# Editing a minibinder against an Emiliania huxleyi surface antigen-like protein

The starting design is an 82-residue minibinder that lays its strands and loops against a surface antigen-like protein from Emiliania huxleyi. All structures and binding effects described here are computed, and none are measured.

Target sequence, possibly a single domain: VPDGVIALEGNAFRDCSALTAVTLPDSLTKIGGSAFSGCSALTAVTLPDSLTKIGGGAFCGLTTVTLPDSLTSIGDQAFDGCDSLTAVTLPGSLTSIGRCAFYCCSALTAVTLPDSL

Starting binder: MRFVLLAFVGELEIERFDAKSKEEAIKEADRLADKIIRRYYKGNFKKEIEENKKPGNIVAMYYYLDEDGRPLADFFLILIEN

Predicted starting complex, target first:
């Protein structure tokens, strides 16, 4: 993704099933709905520190994720189907999290809350 | 023992409570989750409860689905202090 991009549009990389890695620019503040839906080979992504919103259905194959401290909003089913994701730490800035954000995260055994929550 | 029930209902709701055991906490979280879902959804729903047998702080997960199988909410019961 080019430098200077502020937002990924909805469906930006939808069904890119061969995508194994992506570099997100430090300017990015939003990941649109279903941006990486169907990217079943994308098992990790580095989320930039400027990111404030993850849209609904955005990811499906992640085995790890680090949610940046700037993140305030996670959409409905944002991590639906991330069935190898084992742990997540919720950022202290989070105020909105969608219905069933972690649906079908069948390997998830740990959720860490920051002190501010 | 101290527990947290995390509710993912379109916003983040957090309910903290004490219980004598994981078994008691699962029952209390079941009652709390039913009460919370009714603030956000008035129709008929299906419920799935999954107890965690693996190492980690998740004690149980509660999934609510509408009659068509669409996700309505999920709740995570977390042990934070023994």
């Amino acid at each position: 993704v080019p430098d200077g991009v502020i937002a990924l549009e909805g469906n930006a990389f939808r069904d890119c099933s061969a995508l194994t890695a992506v570099t997100l620019p430090d300017s990015l503040t939003k990941i649109g709905g279903s941006a990486f839906s169907g990217c079943s080979a994308l098992t990790a992504v580095t989320l930039p520190d400027s990111l404030t919103k993850i849209g609904g259905g955005a990811f499906c194959g992640l085995t790890t994720v680090t949610l940046p401290d700037s993140l305030t909003s996670i959409g409905d089913q944002a991590f639906d189907g991330c069935d190898s994701l084992t742990a997540v730490t919720l950022p202290g800035s989070l105020t909105s999290i969608g219905r069933c954000a972690f649906y079908c995260c069948s390997a998830l055994t740990a959720v860490t809350l920051p002190d501010s929550l | 023992m101290r527990f947290v029930l995390l509710a993912f209902v379109g916003e983040l709701e957090i309910e903290r409570f004490d219980a004598k055991s994981k078994e008691e906490a699962i029952k209390e979280a079941d009652r709390l989750a039913d009460k919370i879902i009714r603030r956000y959804y008035k129709g008929n729903f299906k419920k799935e409860i999954e107890e965690n047998k693996k190492p980690g702080n998740i004690v149980a997960m509660y999934y609510y689905l509408d009659e068509d199988g669409r996700p309505l909410a999920d709740f995570f019961l977390i042990l934070i202090e023994n």

The target residues discussed here are numbered 90 and above, and lower numbers belong to the binder. The binder's Val4, Leu6, Phe8, Phe76 and Ile78 cover a hydrophobic patch formed by target Ile97, Phe102, Leu108, Val111 and Leu113. One binder loop forms backbone hydrogen bonds with Ile97, and another with Thr109. Each round edits the best design so far, called the reference.

## G10F/G56Y

Is the G10F/G56Y variant predicted to improve on the reference?

No, it is a large step backward. Both glycines sit in loops, where Gly10 makes a backbone hydrogen bond with target Ile97 and Gly56 grazes Thr109. With aromatic rings at both positions, the binder cannot be reliably placed on the target. Glycine permits turns that other residues resist, so either loop may be strained.

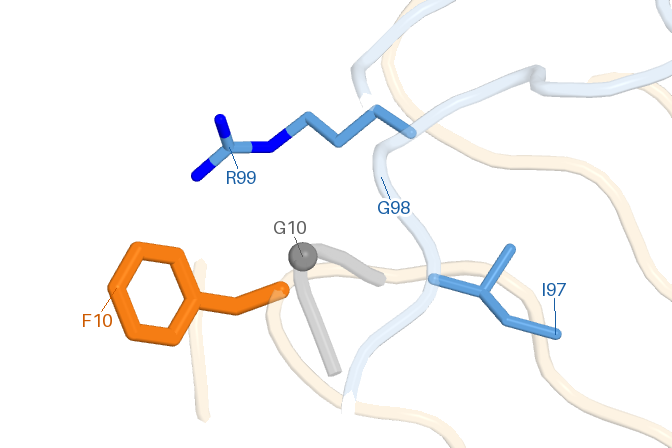
G10F near target Ile97, Gly98 and Arg99, with the old side chain gray, the new one orange and target residues blue. The close-ups each come from a single predicted structure, whose polar contacts are dashed; the discussion ignores those that don't recur across predictions.

## I14W/N57Q

For predicted binding, is I14W/N57Q an upgrade or a downgrade?

A severe downgrade. Ile14, on the second strand, rests against target Leu117, while the loop residue Asn57 touches Ala110 and hydrogen-bonds to the backbones of Thr109 and Val111. The variant yields no trustworthy binding arrangement. Tryptophan may be too bulky, or glutamine too long to keep asparagine's bonding geometry.

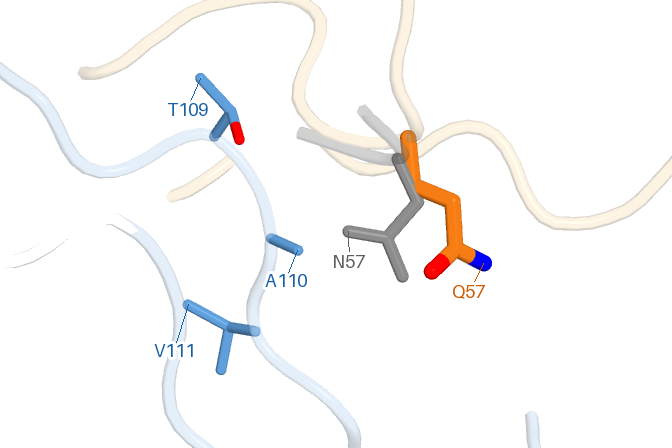
N57Q beside target Thr109, Ala110 and Val111.

## E11R/E50K

Compared with the reference, does E11R/E50K have improved predicted binding?

No, it is on a par. Loop position 11 bonds to target Ile97 through its backbone, which arginine does just as glutamate does. Position 50, on the third strand, has no lasting target contact in either form. Neither side chain appears engaged, which may be why reversing both charges matters little.

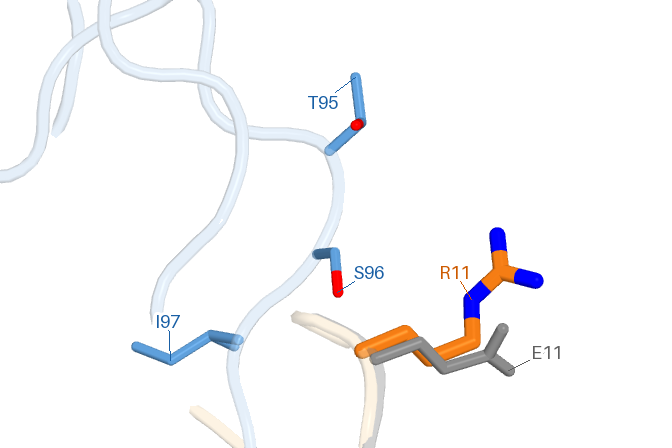
E11R near target Thr95, Ser96 and Ile97.

## L72F/D74N

Does L72F/D74N leave predicted binding unchanged?

No, it goes up, and this variant becomes the reference. On the fifth strand, Phe72 only brushes target Arg99 and Cys100, as leucine does. Asp74 touches Cys100 and hydrogen-bonds to its backbone, whereas the neutral Asn74 lies against Tyr103.

Elsewhere, Leu6 trades Val111 and Leu113 for Leu90, Leu12 gains Thr95, and Ile14 replaces Val4 at Leu113. Removing a charge near a hydrophobic surface may help, but neither edit can be credited alone.

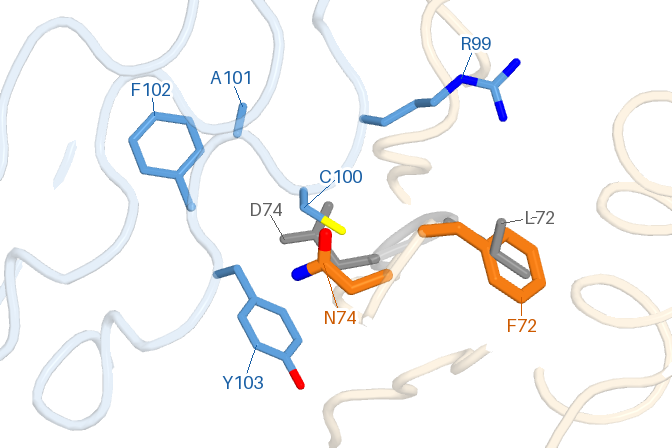
D74N and L72F beside target residues Arg99 through Tyr103.

## Y63R/L79R

Relative to the reference, is Y63R/L79R predicted to bind more tightly or more loosely?

Far more loosely. Arg63, on the fourth strand, still meets target Tyr103, but without tyrosine's aromatic ring. Position 79, on the fifth strand, stays off the target. The shifts that the previous round brings to Val4, Leu6, Leu12 and Ile14 are reversed. Poorer packing against Tyr103 or a disturbed binder fold could be responsible.

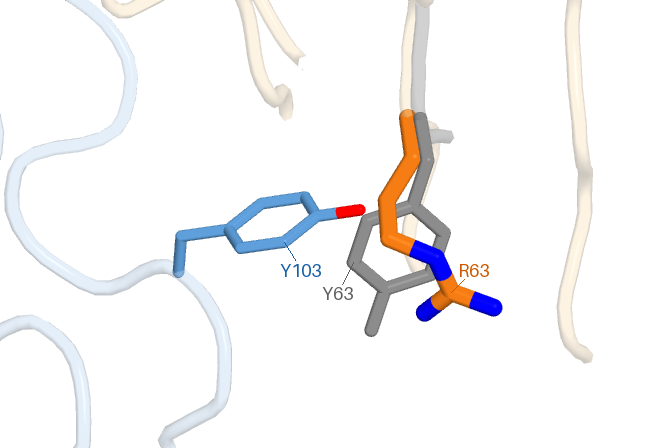
Y63R next to target Tyr103.

## M61K

Is it true that M61K is predicted to bind more poorly than the reference, or does it hold its own?

It is predicted to bind more strongly and becomes the reference. Met61, on the fourth strand, has no lasting target contact, but Lys61 hydrogen-bonds to the backbones of Cys105 and Leu108. Lysine's long chain ends in an amino group well suited to backbone carbonyls, which probably explains the gain. Val4 also takes Leu113 back from Ile14.

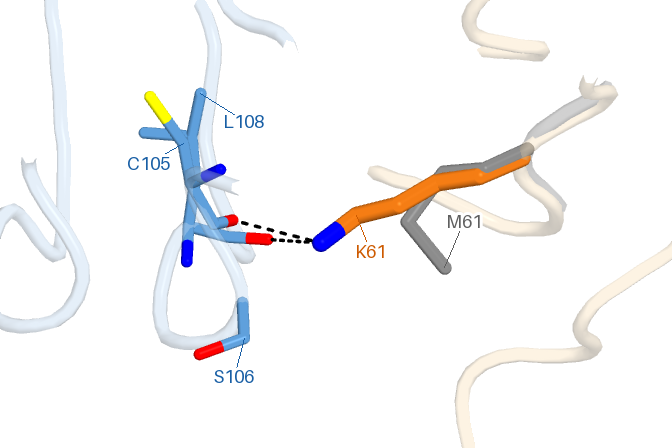
M61K beside target Cys105, Ser106 and Leu108.

## L65E/I78L

Is L65E/I78L predicted to be an improvement on the reference?

Yes, an improvement, and both edits are carried forward. Position 65, on the fourth strand, only skims target Tyr103 before and after. On the fifth strand, Ile78 contacts Val111, while Leu78 reaches Leu113 as well. Leucine branches farther from the backbone and may fit this patch better, though Glu65 could also contribute.

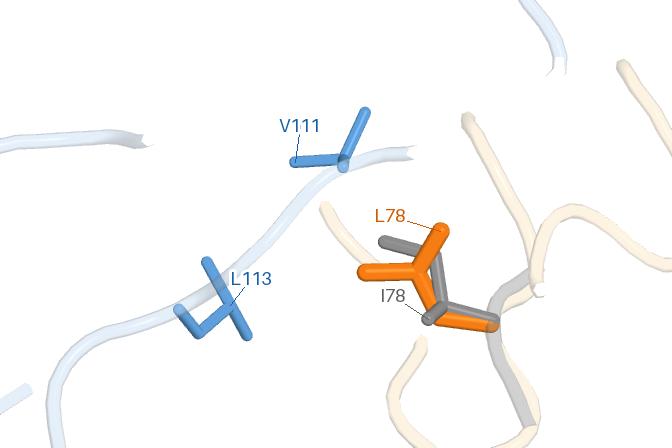
I78L against target Val111 and Leu113.

## L6F/K61L

Is L6F/K61L a predicted upgrade or downgrade for binding?

A large downgrade. On the first strand, Phe6 keeps leucine's contact with target Leu90 and adds Leu113. Leu61, however, cannot make lysine's hydrogen bonds to Cys105 and Leu108. Phe8 also loses a backbone bond with Cys100, and Leu12 leaves Thr95. Losing lysine probably hurts, and the larger ring may also displace its neighbors.

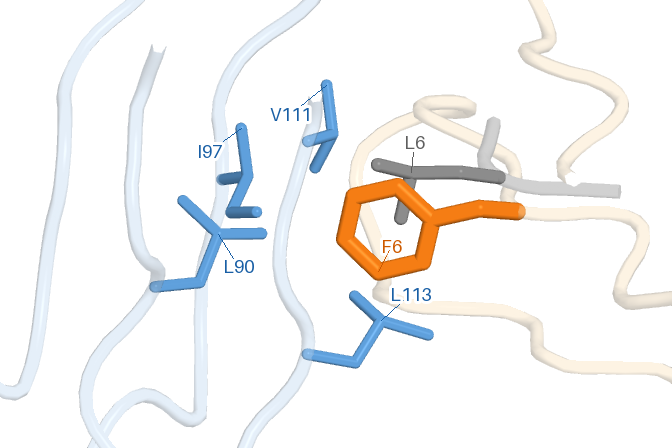
L6F among target Leu90, Ile97, Val111 and Leu113.

## K54R

Does the K54R version improve on the reference's predicted binding?

No, the two are about level. Lys54, in a loop, leans on target Thr109. Arginine keeps the positive charge and that contact, adding a touch on Ala107 and a hydrogen bond to the Ser106 backbone. The new contacts do not explain the flat result, and Lys54 stays.

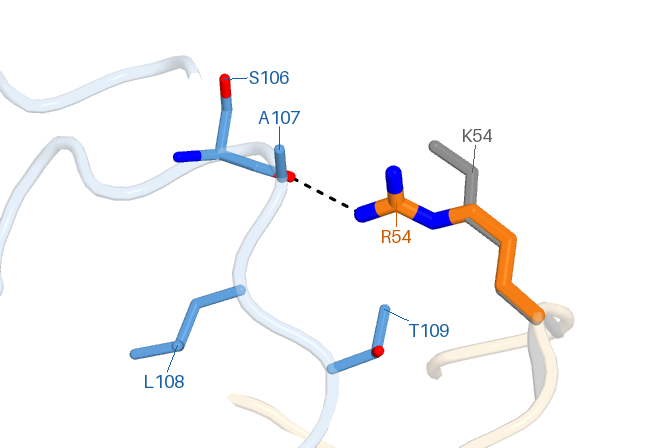
K54R beside target Ser106, Ala107, Leu108 and Thr109.

## F8H/I58V

Does F8H/I58V leave predicted binding where it is?

No, it falls sharply. Phe8, on the first strand, contacts target Ile97 and Phe102 and makes a backbone bond with Cys100, while the more polar histidine keeps only Ile97. In the loop, Val58 retains Thr109 and Ala110 but loses isoleucine's reach to Leu108 and Val111. Leu12 gains Leu117, yet both edits thin the hydrophobic cover, a likely cause of the drop.

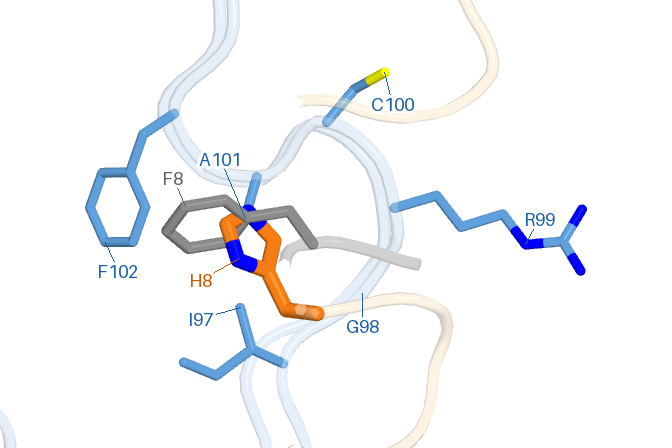
F8H beside target residues Ile97 through Phe102.

## L6E

Is L6E modelled as a tighter or a looser binder than the reference?

Much looser. Leu6 sits against target Leu90, whereas glutamate makes only glancing contact with Leu90, Ile97 and Leu113. These nonpolar side chains offer a carboxylate nothing in return for the water it sheds, so the position appears to need a hydrophobic residue.

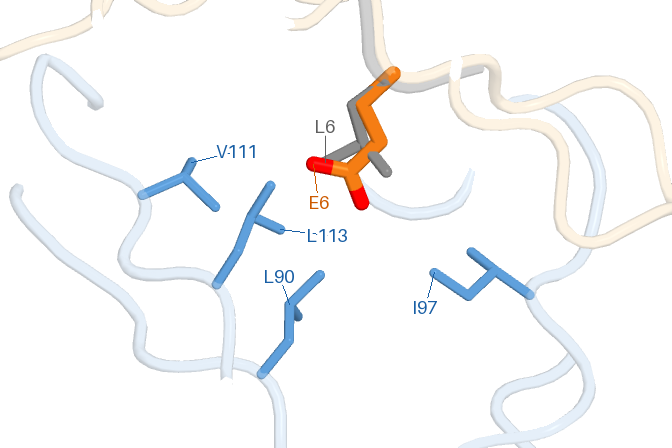
L6E among target Leu90, Ile97, Val111 and Leu113.

## L79R

Is it true that L79R is predicted to bind more poorly than the reference, or does it hold its own?

It is predicted to bind more poorly. Neither leucine nor arginine here keeps contact with the target, so the cause may lie within the binder's fold. The loss is smaller than with Y63R/L79R, suggesting that Y63R carries its own cost, although the two rounds use different references.

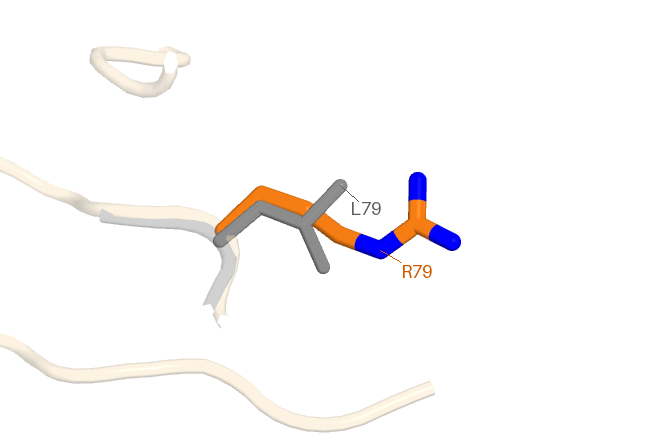
L79R, with no target residue close enough to be drawn.

## A7P/L78G

Is A7P/L78G predicted to do better than the reference?

No, it is a step backward. Position 7 stays clear of the target, but proline lacks a backbone hydrogen-bond donor and may disrupt the first strand. Gly78 gives up leucine's contacts with target Val111 and Leu113. Phe76 also loses Val111, and Ile14 replaces Val4 at Leu113. Either edit could account for the decline.

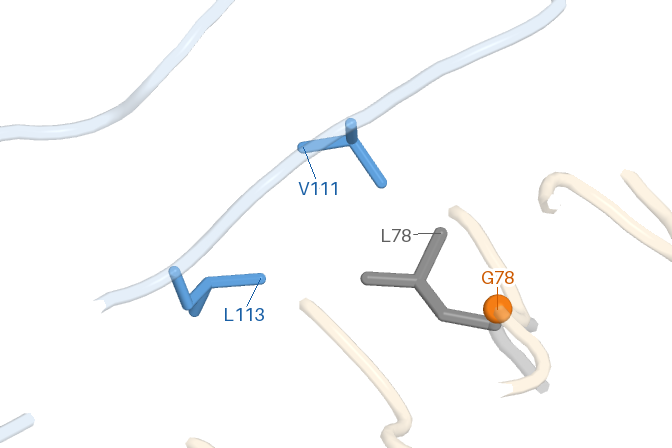
L78G near target Val111 and Leu113.

## N52E

For predicted binding, is N52E an upgrade or a downgrade?

Neither; it is a sideways move, and Asn52 stays. This loop asparagine only grazes target Thr109, and the longer glutamate settles against it. The closer contact comes without a new hydrogen bond to the target and seems to add little.

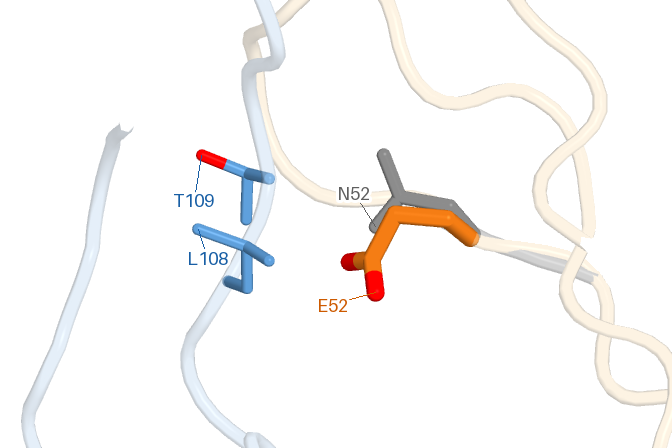
N52E near target Leu108 and Thr109.

## F72L/L78G

Against the reference, does F72L/L78G show improved predicted binding?

No, it declines steeply. Leu72 makes a backbone hydrogen bond to target Arg99, which Phe72 merely brushes. Gly78 again abandons Val111 and Leu113, and Phe76 again loses Val111. New contacts from Leu6 to Val111, Ile14 to Leu113 and Lys61 to the Ser106 backbone do not compensate. Both L78G variants fare worse, suggesting that the leucine matters, and the deeper fall here hints that Phe72 does too.

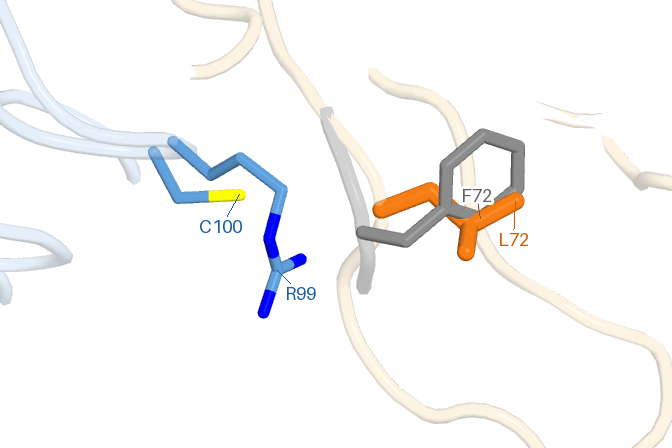
F72L beside target Arg99 and Cys100.

## F72Y/F76E

Is predicted binding unchanged by F72Y/F76E?

No, it drops a long way. Tyr72 lies more firmly against target Arg99 than phenylalanine does. Further along the fifth strand, Phe76 nestles among Phe102, Leu108 and Val111, which glutamate hardly reaches. A charge in this hydrophobic cluster is a plausible cause, though the tyrosine may share the blame.

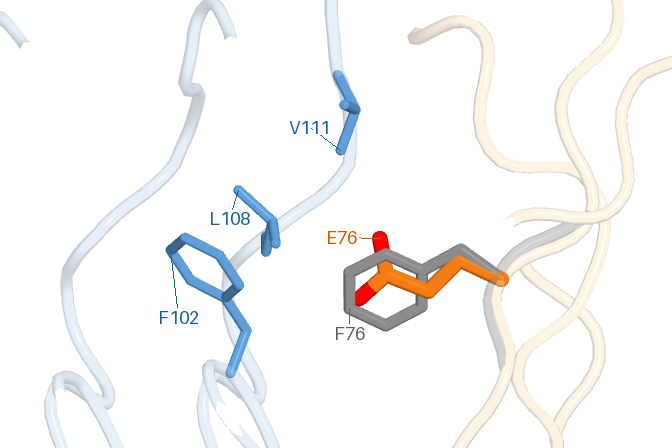
F76E among target Phe102, Leu108 and Val111.

## E11W/N52D

Relative to the reference, is E11W/N52D expected to bind more tightly or more loosely?

More loosely. Trp11 preserves the backbone bond with target Ile97 without adding any packing. Asp52 skims Leu108 and Thr109, where asparagine skims only Thr109. These small differences leave the loss unexplained.

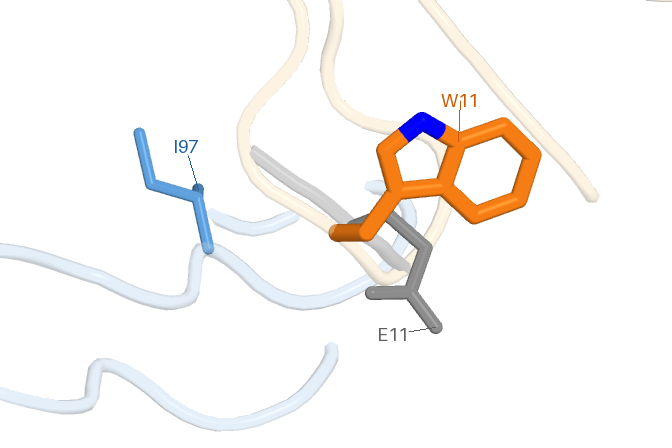
E11W next to target Ile97.

## I58V/F72Y

Is it true that I58V/F72Y is predicted to bind more poorly than the reference, or does it hold its own?

It is predicted to bind far more poorly. Val58, one carbon short of isoleucine, again keeps its backbone bond with target Thr109 but loses Leu108 and Val111. Tyr72 again lies against Arg99, and Lys61 gains a bond to the Ser106 backbone. The lost packing is a plausible cause, but each edit appears only in pairs that fare far worse, so neither is isolated.

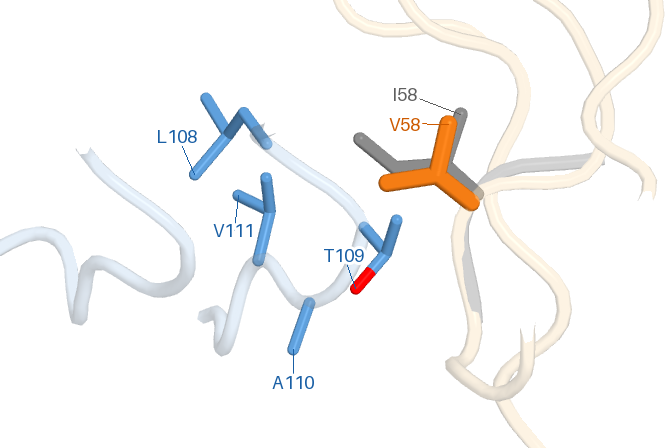
I58V beside target Leu108, Thr109, Ala110 and Val111.

## What the target wants from a binder

The best design carries M61K/L65E/L72F/D74N/I78L. It is predicted to bind far better than the start, and its interface is modelled with confidence.

Final binder: MRFVLLAFVGELEIERFDAKSKEEAIKEADRLADKIIRRYYKGNFKKEIEENKKPGNIVAKYYYEDEDGRPFANFFLLLIEN

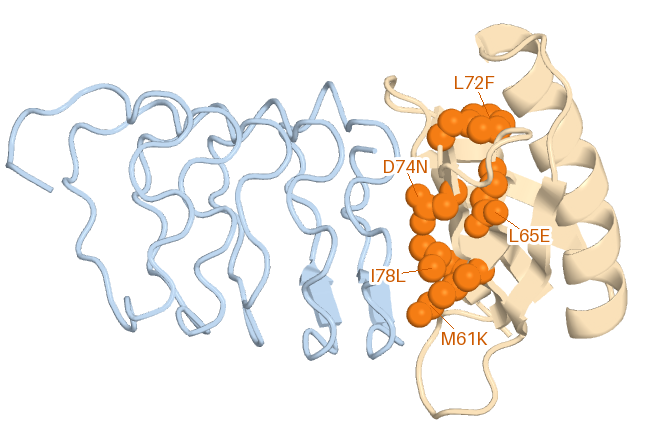
The final complex, with the target pale blue, the binder pale orange and the side chains that differ from the start as orange spheres.

The predictions favor hydrophobic side chains over the target's nonpolar patch: Leu6 against Leu90, Phe8 against Ile97 and Phe102, Ile58 and Phe76 against Leu108 and Val111, and Leu78 against Val111 and Leu113. Around that patch, they favor Lys61 bonding to the backbones of Cys105 and Leu108, with Tyr63 and Asn74 beside Tyr103. Backbone bonds from binder positions 8, 11, 57 and 58 hold the edges. Single edits directly support Leu6, Lys61 and Leu79, while the other side-chain preferences rest on pairs.

The predictions argue against putting charge into the hydrophobic patch, shortening the side chains that cover it, or replacing both loop glycines with rings. They also favor keeping Phe72 and Leu79, despite their having little or no target contact. Arg54 and Glu52 are tolerated, but their extra contacts bring no predicted gain.